The target is a HigA family addiction module antidote protein from Bacteroidota, or possibly one domain of it. HigA proteins are the antitoxins of bacterial toxin–antitoxin pairs.

Target sequence: MGKQKIKNEGGVIGTGAGLVNQNSKEFKALRQLIETRSKEQGGEDFVVNQLLSLRFQMETYIAKEHPGELIQAGEFLEGFVKALKIRKKDFAEYIGYKESNLSAILKGRRKINSDLALKFGEIFSVNPEVWLNIQNKNELLEMIDKDKEKYERYKLEDLLKQAN

Starting binder, a 65-residue minibinder: MSQETFAKLTFIYGMLENNDPDLDFTLLLIESAIEDLIEEDTEESRAVIKILEKFYREVLAKKNQ

Here is the predicted structure of the unmutated complex.
């Protein structure tokens, strides 16, 4: 009797059971590095690392041509505010906004404008353009998704045929 | 190793440990971390680069299945 491929290869958990071999010396070395360095960090360093991780997520989202599920700029902002562990009211006051205006931004009912992008750039060390580019990217993807044919019919060839 | 590079490594580790299904994001973040480590050019950075290159190949192989 031959062994099932799933049982012999550890694939009993499925084809996506592991991205990498977690028993490898390389994985254990990475774990050790992280554990050692994490023990050296204070509480403020933990918050700073969370903010940097959120920045990486934003930057990677922009770099993807096809992000799959769309993530609104307000969703990223909510992550930053939660990492600070302060009240939304206090954050809104700090940036000069009412809590209701901040809530609208977080829910995606109101866009992050250039003034806010500049403030968030200073507070979270995120390039202000990234905030604005996420919103532009999502708008374009949503418009294309609604009516792809509308935009695909426009061609330079059509205009060149009109020229001598 | 800078705090930014360490944060990238921590996030990559979490994705690999939890078998995050977003392979393209995992690959992009690994590439970004390797670029940082090459710029830092220390003995530690070079060792971590080799580790990440192995994981990059493993994740890429999964993507191409």
């Amino acid at each position: 009797m031959g062994k099932q491929k799933i049982k012999n290869e550890g694939g009993v958990i499925g084809t996506g059971a592991g991205l990498v071999n977690q028993n490898s010396k390389e994985f254990k070395a990475l774990r050790q590095l992280i554990e050692t360095r994490s023990k050296e960090q204070g509480g403020e360093d933990f918050v700073v690392n969370q903010l940097l991780s959120l920045r990486f997520q934003m930057e990677t989202y922009i770099a993807k041509e096809h992000p799959g599920e769309l993530i609104q700029a307000g969703e990223f902002l909510e992550g930053f505010v939660k990492a600070l562990k302060i009240r939304k009211k206090d954050f809104a006051e700090y940036i000069g906004y009412k809590e209701s205006n901040l809530s609208a931004i977080l829910k995606g009912r109101r866009k992050i404008n250039s003034d806010l992008a500049l403030k968030f750039g200073e507070i979270f060390s995120v390039n202000p353009e990234v905030w604005l580019n996420i919103q532009n990217k999502n708008e374009l993807l949503e418009m294309i998704d609604k009516d792809k044919e509308k935009y695909e019919r426009y061609k330079l060839e059509d205009l060149l045929k009109q020229a001598n | 190793m800078s705090q930014e590079t360490f944060a990238k490594l921590t996030f990559i580790y979490g994705m690999l440990e939890n078998n995050d299904p977003d392979l393209d994001f995992t690959l992009l973040l690994i590439e970004s971390a390797i670029e940082d480590l090459i710029e830092e050019d220390t003995e530690e950075s070079r060792a971590v680069i080799k580790i990440l290159e192995k994981f990059y190949r493993e994740v890429l192989a999964k993507k191409n299945q």

The site runs from a target loop carrying L19, V20 and Q22, along a helical face with F27, L30 and I34, to another helix bearing L52, R55 and F56. The binder has three helices, and the first makes much of the contact. Nothing here was measured: the structures and all effects on binding are computed.

The first variant combines F6Y, L9T and L16G. In the binder's first helix, F6 lies against target I34, R37 and Q41, L9 grazes L33 and I34, and L16 rests on L19 and V20. The modelled interaction gets far weaker, and no reliable pose emerges. Glycine removes a greasy side chain and loosens helices, while tyrosine adds a hydroxyl to accommodate, but the effects cannot be separated.

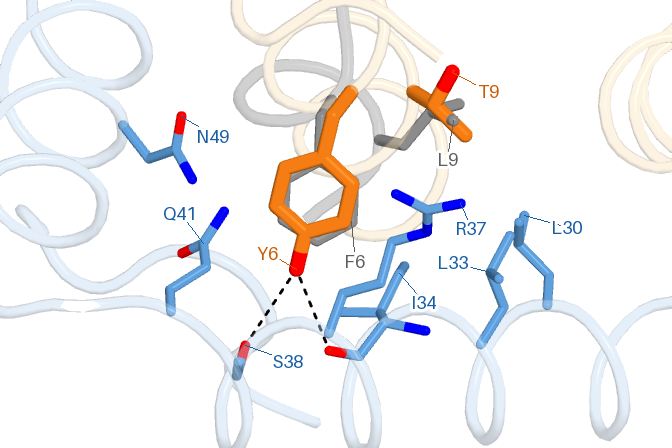
F6Y and L9T near target L33, I34, R37 and Q41, with old side chains gray, new ones orange and target residues blue. The close-ups each come from a single predicted structure, whose polar contacts are dashed; a bond that most other predictions lack is treated as absent in the text.

Next come M15Q, L16H and I51L. Binder M15 brushes target L19, L16 sits on L19 and V20, and I51 meets E26. The modelled interaction weakens. H16 hydrogen bonds to the backbone of target G18 and L19, and L51 reaches target A29, but binder F55 loses V20 and E58 loses its bond to N21. The new bonds may not repay the disturbance along this loop.

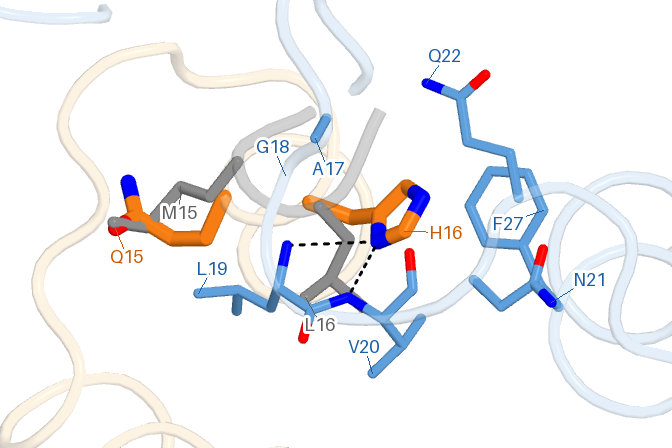
L16H and M15Q beside target G18, L19, V20, Q22 and F27.

D20I changes a binder loop residue that only skims target L19. The modelled interaction holds about steady. Isoleucine makes no more contact than aspartate, so it probably has little to bury.

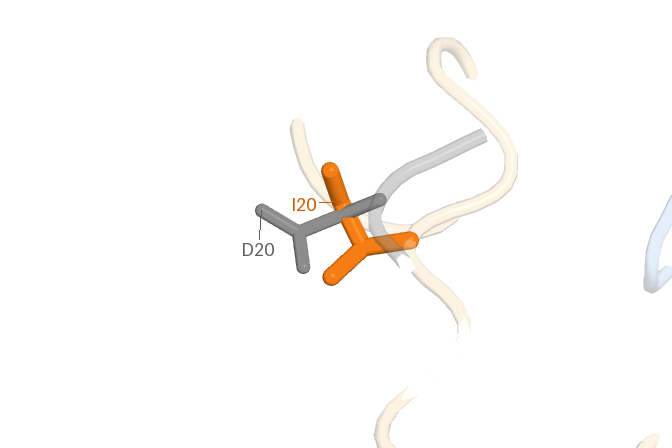
D20I, with no target residue close enough to draw.

F55L alters the binder's third helix, where the ring covers target V20, E26, F27 and L30. There is little change in the modelled interaction. Leucine gives up L30 but keeps the rest, suggesting that an aromatic ring is dispensable here.

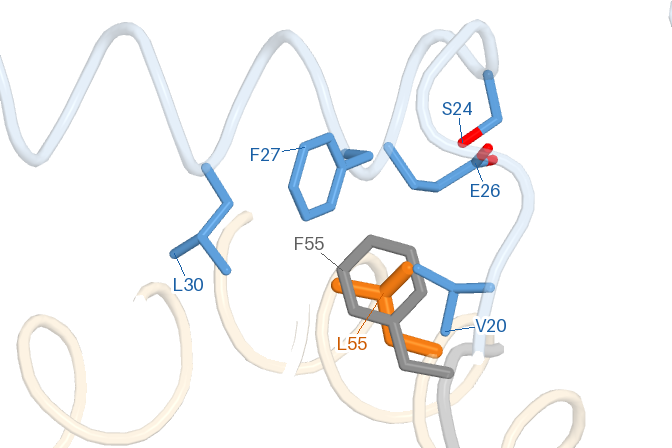
F55L facing target V20, E26, F27 and L30.

D20N removes the charge from the binder aspartate at the edge of target L19. The modelled interaction stays much the same. Asparagine also just grazes L19, and the charge seems to matter little in this pose.

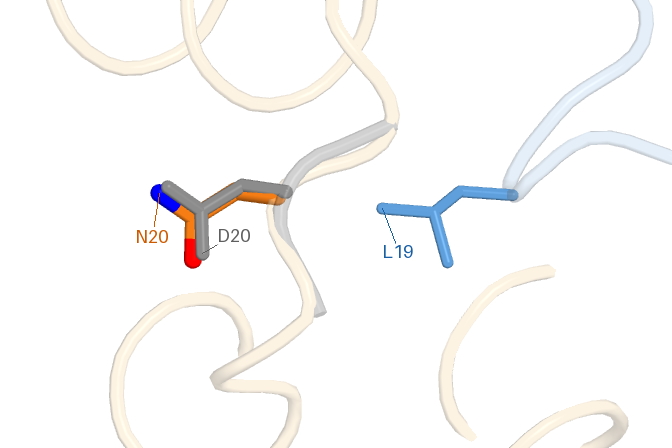
D20N near target L19, with the old binder laid onto the new pose.

Q3L, F6P and E17D all fall in the binder's first helix. Q3 touches target V48, F6 covers I34, R37 and Q41, and E17 lies on F27 with a backbone hydrogen bond to Q22. The modelled interaction is much weaker, with no trustworthy pose. Proline is a natural suspect, since it removes the ring and disrupts helical hydrogen bonding, though the other substitutions may contribute.

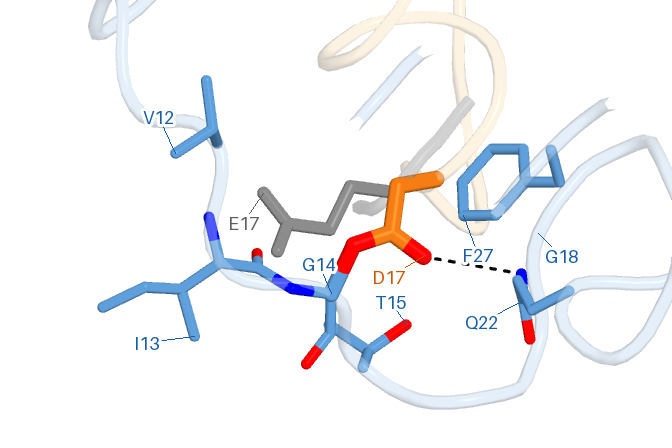
E17D near target G18, Q22 and F27.

A7E replaces a small binder residue tucked against target N49 and L52. This weakens the modelled interaction. Glutamate keeps only L52, while binder Q3 loses V48 and the salt bridge from binder E4 to target R55 disappears. A longer, charged side chain probably fits poorly where the helices approach closely.

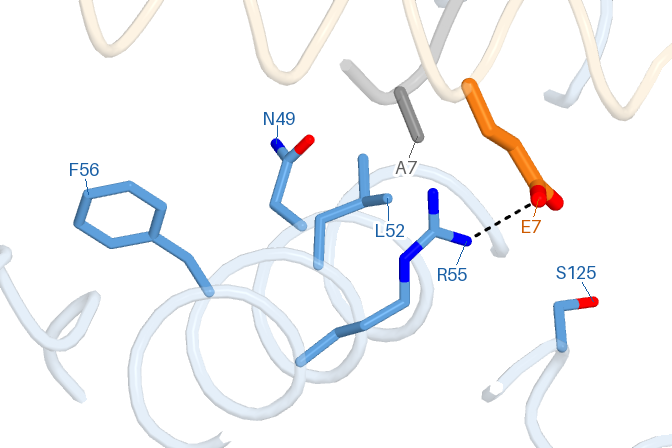
A7E among target N49, L52, R55 and F56.

L29R changes a leucine in the binder's second helix that leans on target F56. The modelled interaction is essentially unchanged. Arginine forms a salt bridge with target E59 instead, apparently an even trade for the hydrophobic contact.

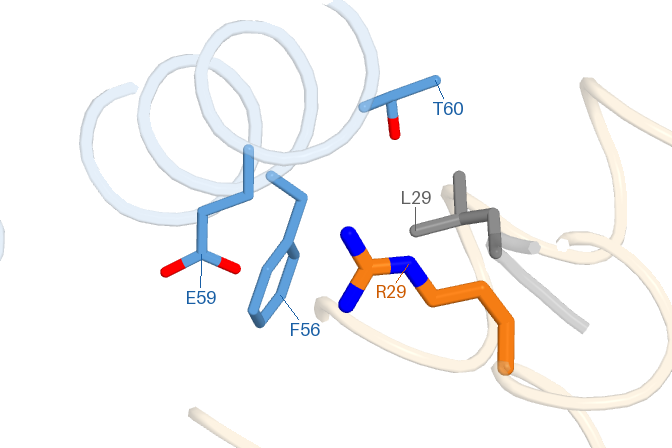
L29R near target F56, E59 and T60.

One residue earlier, L28K replaces a binder leucine resting on target T60. The modelled interaction gets stronger, and this variant becomes the best design so far. K28 has no steady target contact. Elsewhere, binder Q3 hydrogen bonds to target Q41, F11 gains F56 and F25 gains E59, while D22 loses its salt bridge to K64. Lysine may suit an exposed position and let the binder settle differently, but its own contacts do not explain the gain.

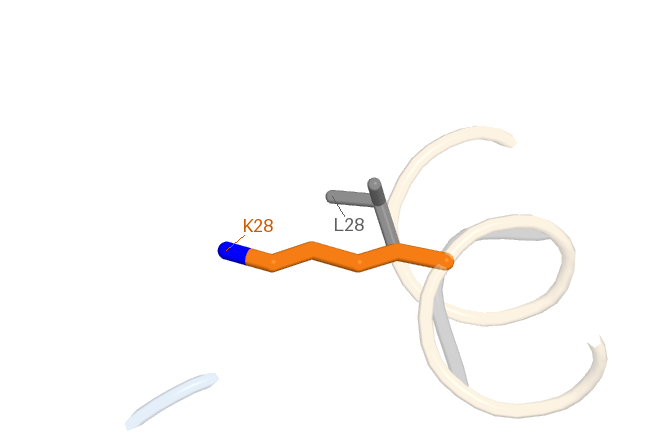
L28K, with the old binder laid onto the new pose and no target residue close enough to draw.

With K28 carried forward, the next variant adds L9A, N19T and D20F. All three binder positions touch lightly: L9 at target L33 and I34, N19 at A17 and G18, and D20 now at K64. The result is a weaker modelled interaction. T19 meets target G16, F20 finds no steady partner, and binder Q3 and F6 both lose Q41. The first helix may sit less well, though no single substitution can be blamed.

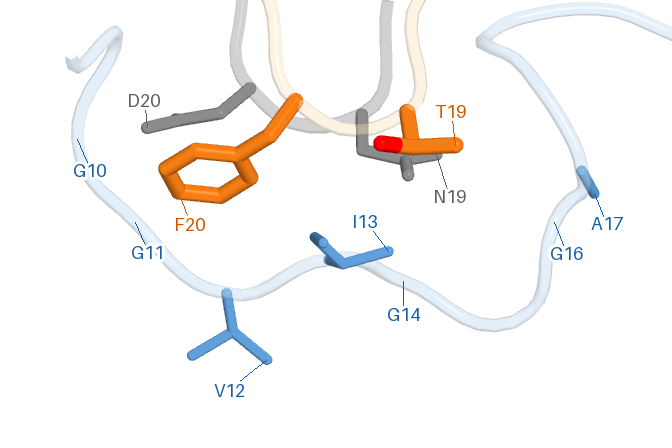
N19T and D20F near target V12, I13, G16 and A17.

D20W puts a large ring in place of the binder aspartate that brushes target K64. The modelled interaction gets weaker. Tryptophan reaches target Q57, but hydrogen bonds from binder Q3 to Q41 and from L16 to L19 are lost, as is the E4 salt bridge to R55. Since isoleucine and asparagine were tolerated on the starting design, the bulk may be pulling the binder out of position.

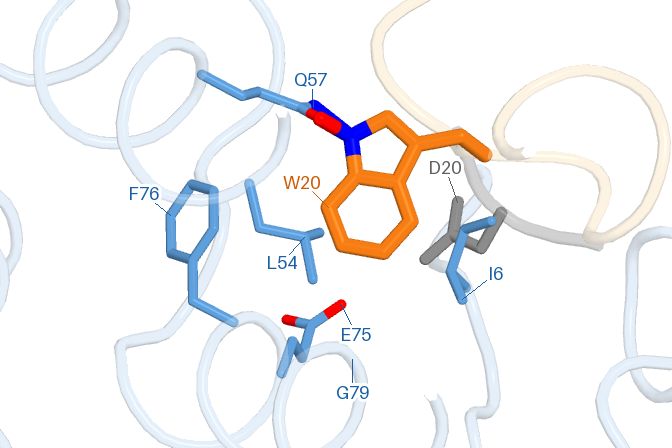
D20W near target L54, Q57 and F76, with the old binder laid onto the new pose.

K62R changes a lysine near the binder's C-terminus that lies on target L19. The modelled interaction hardly moves. Arginine keeps L19 and adds a hydrogen bond to the backbone of target G18, so either long, basic side chain seems to serve.

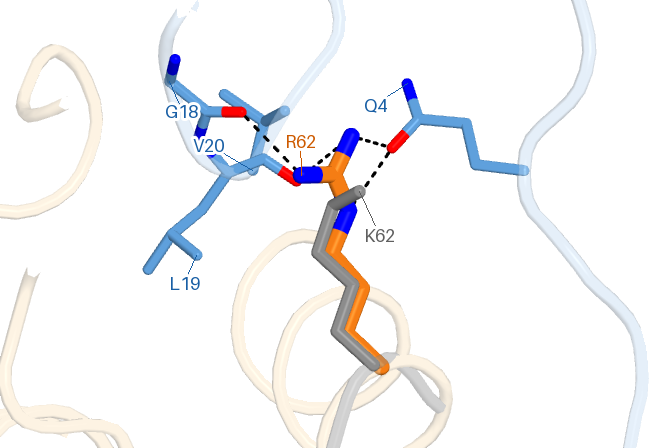
K62R beside target G18, L19 and V20.

F6R swaps out the binder ring seated against target I34, R37 and Q41. The modelled interaction weakens sharply. Arginine keeps only R37, and binder Q3 loses its bond to Q41. The likely cost is uncovering hydrophobic I34 while placing one positive charge beside another. This isolates position 6 as important, consistent with the earlier variants containing tyrosine or proline there.

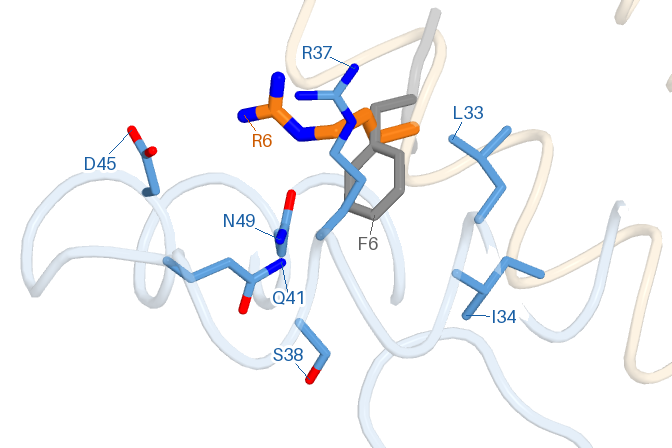
F6R among target I34, R37, Q41 and D45.

M1D changes the binder's first residue, which grazes target L33 and R37. The modelled interaction remains comparable. Aspartate makes no steady contact, and binder E44 loses its salt bridge to R37, suggesting that neither the terminus nor that bridge contributes much.

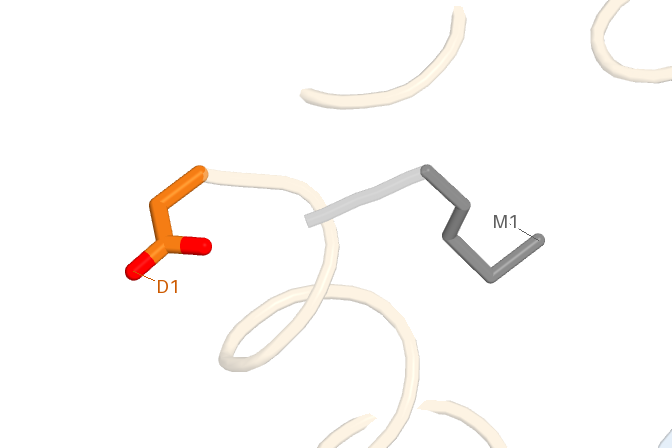
M1D, with the old binder laid onto the new pose and no target residue close enough to draw.

F11L, L29A and F55H make one substitution in each binder helix. F11 lies on target S53, F56 and Q57, L29 now only brushes F56, and F55 covers V20, E26, F27 and L30. The modelled interaction becomes far stronger, making this the best design so far. L11 lightly touches its old partners along with target K7, N8 and E9, and binder A29 sits against F56. H55 gives up L30 but hydrogen bonds to the backbone of target F27. Binder T10 also gains target E9, and A7 regains N49. Smaller side chains may let the surfaces close up and admit the target's N-terminal loop, with histidine adding a polar anchor, but the credit belongs to the combination.

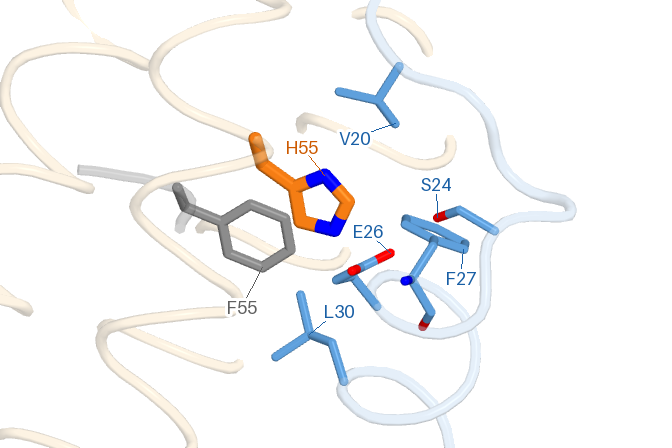
F55H facing target V20, E26, F27 and L30.

On that design, I38K changes a residue in the binder's second helix with no steady target contact. The modelled interaction is about as strong as before. Lysine finds no partner either, as expected away from the interface.

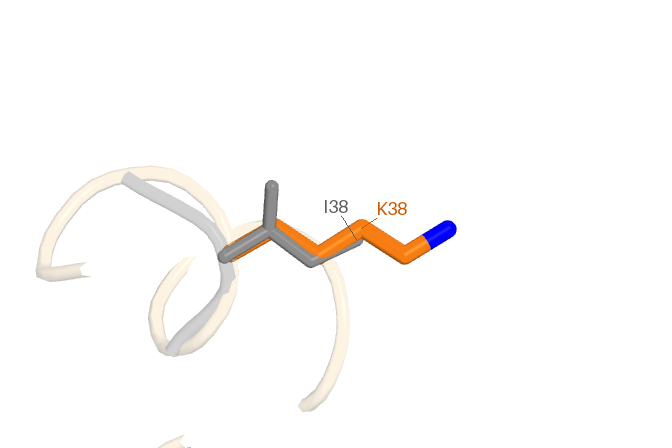
I38K, with no target residue close enough to draw.

The best design overall carries F11L, L28K, L29A and F55H. Its modelled interaction is far stronger than the starting binder's, and its interface is predicted with confidence.

Final sequence: MSQETFAKLTLIYGMLENNDPDLDFTLKAIESAIEDLIEEDTEESRAVIKILEKHYREVLAKKNQ

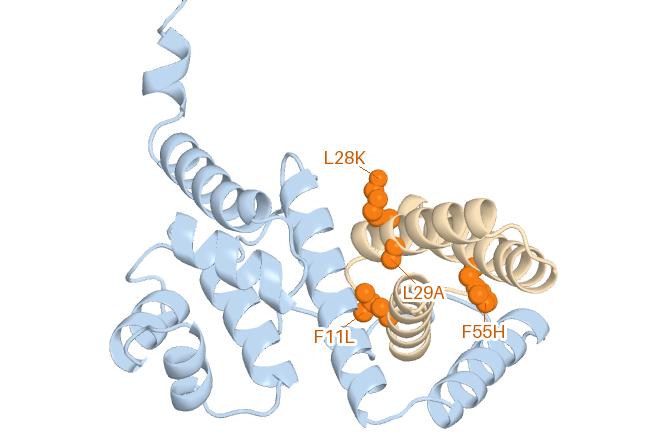
The final complex, with the target pale blue, the binder pale orange and side chains that differ from the start as orange spheres.

Against this target, the predictions favor a closely seated first helix, with phenylalanine at binder position 6 over target I34, R37 and Q41, and a small residue at 7 against N49 and L52. Binder Y13 covers target F27, L30 and I34 and hydrogen bonds to R31, and E4 pairs with R55, though neither was varied. Binder L16, E58 and a long basic residue at 62 hold the target loop around L19 and V20.

The favored design also has lysine at binder position 28 and, as a set, leucine at 11, alanine at 29 and histidine at 55. In it, the binder's D20 and D22 form salt bridges with target K7, and N18 hydrogen bonds to the backbone of G10 and G14, so a polar surface appears to suit the target's N-terminal loop. The predictions argue against arginine at binder position 6, glutamate at 7 and a bulky ring at 20, and, less certainly, against glycine or proline in the first helix.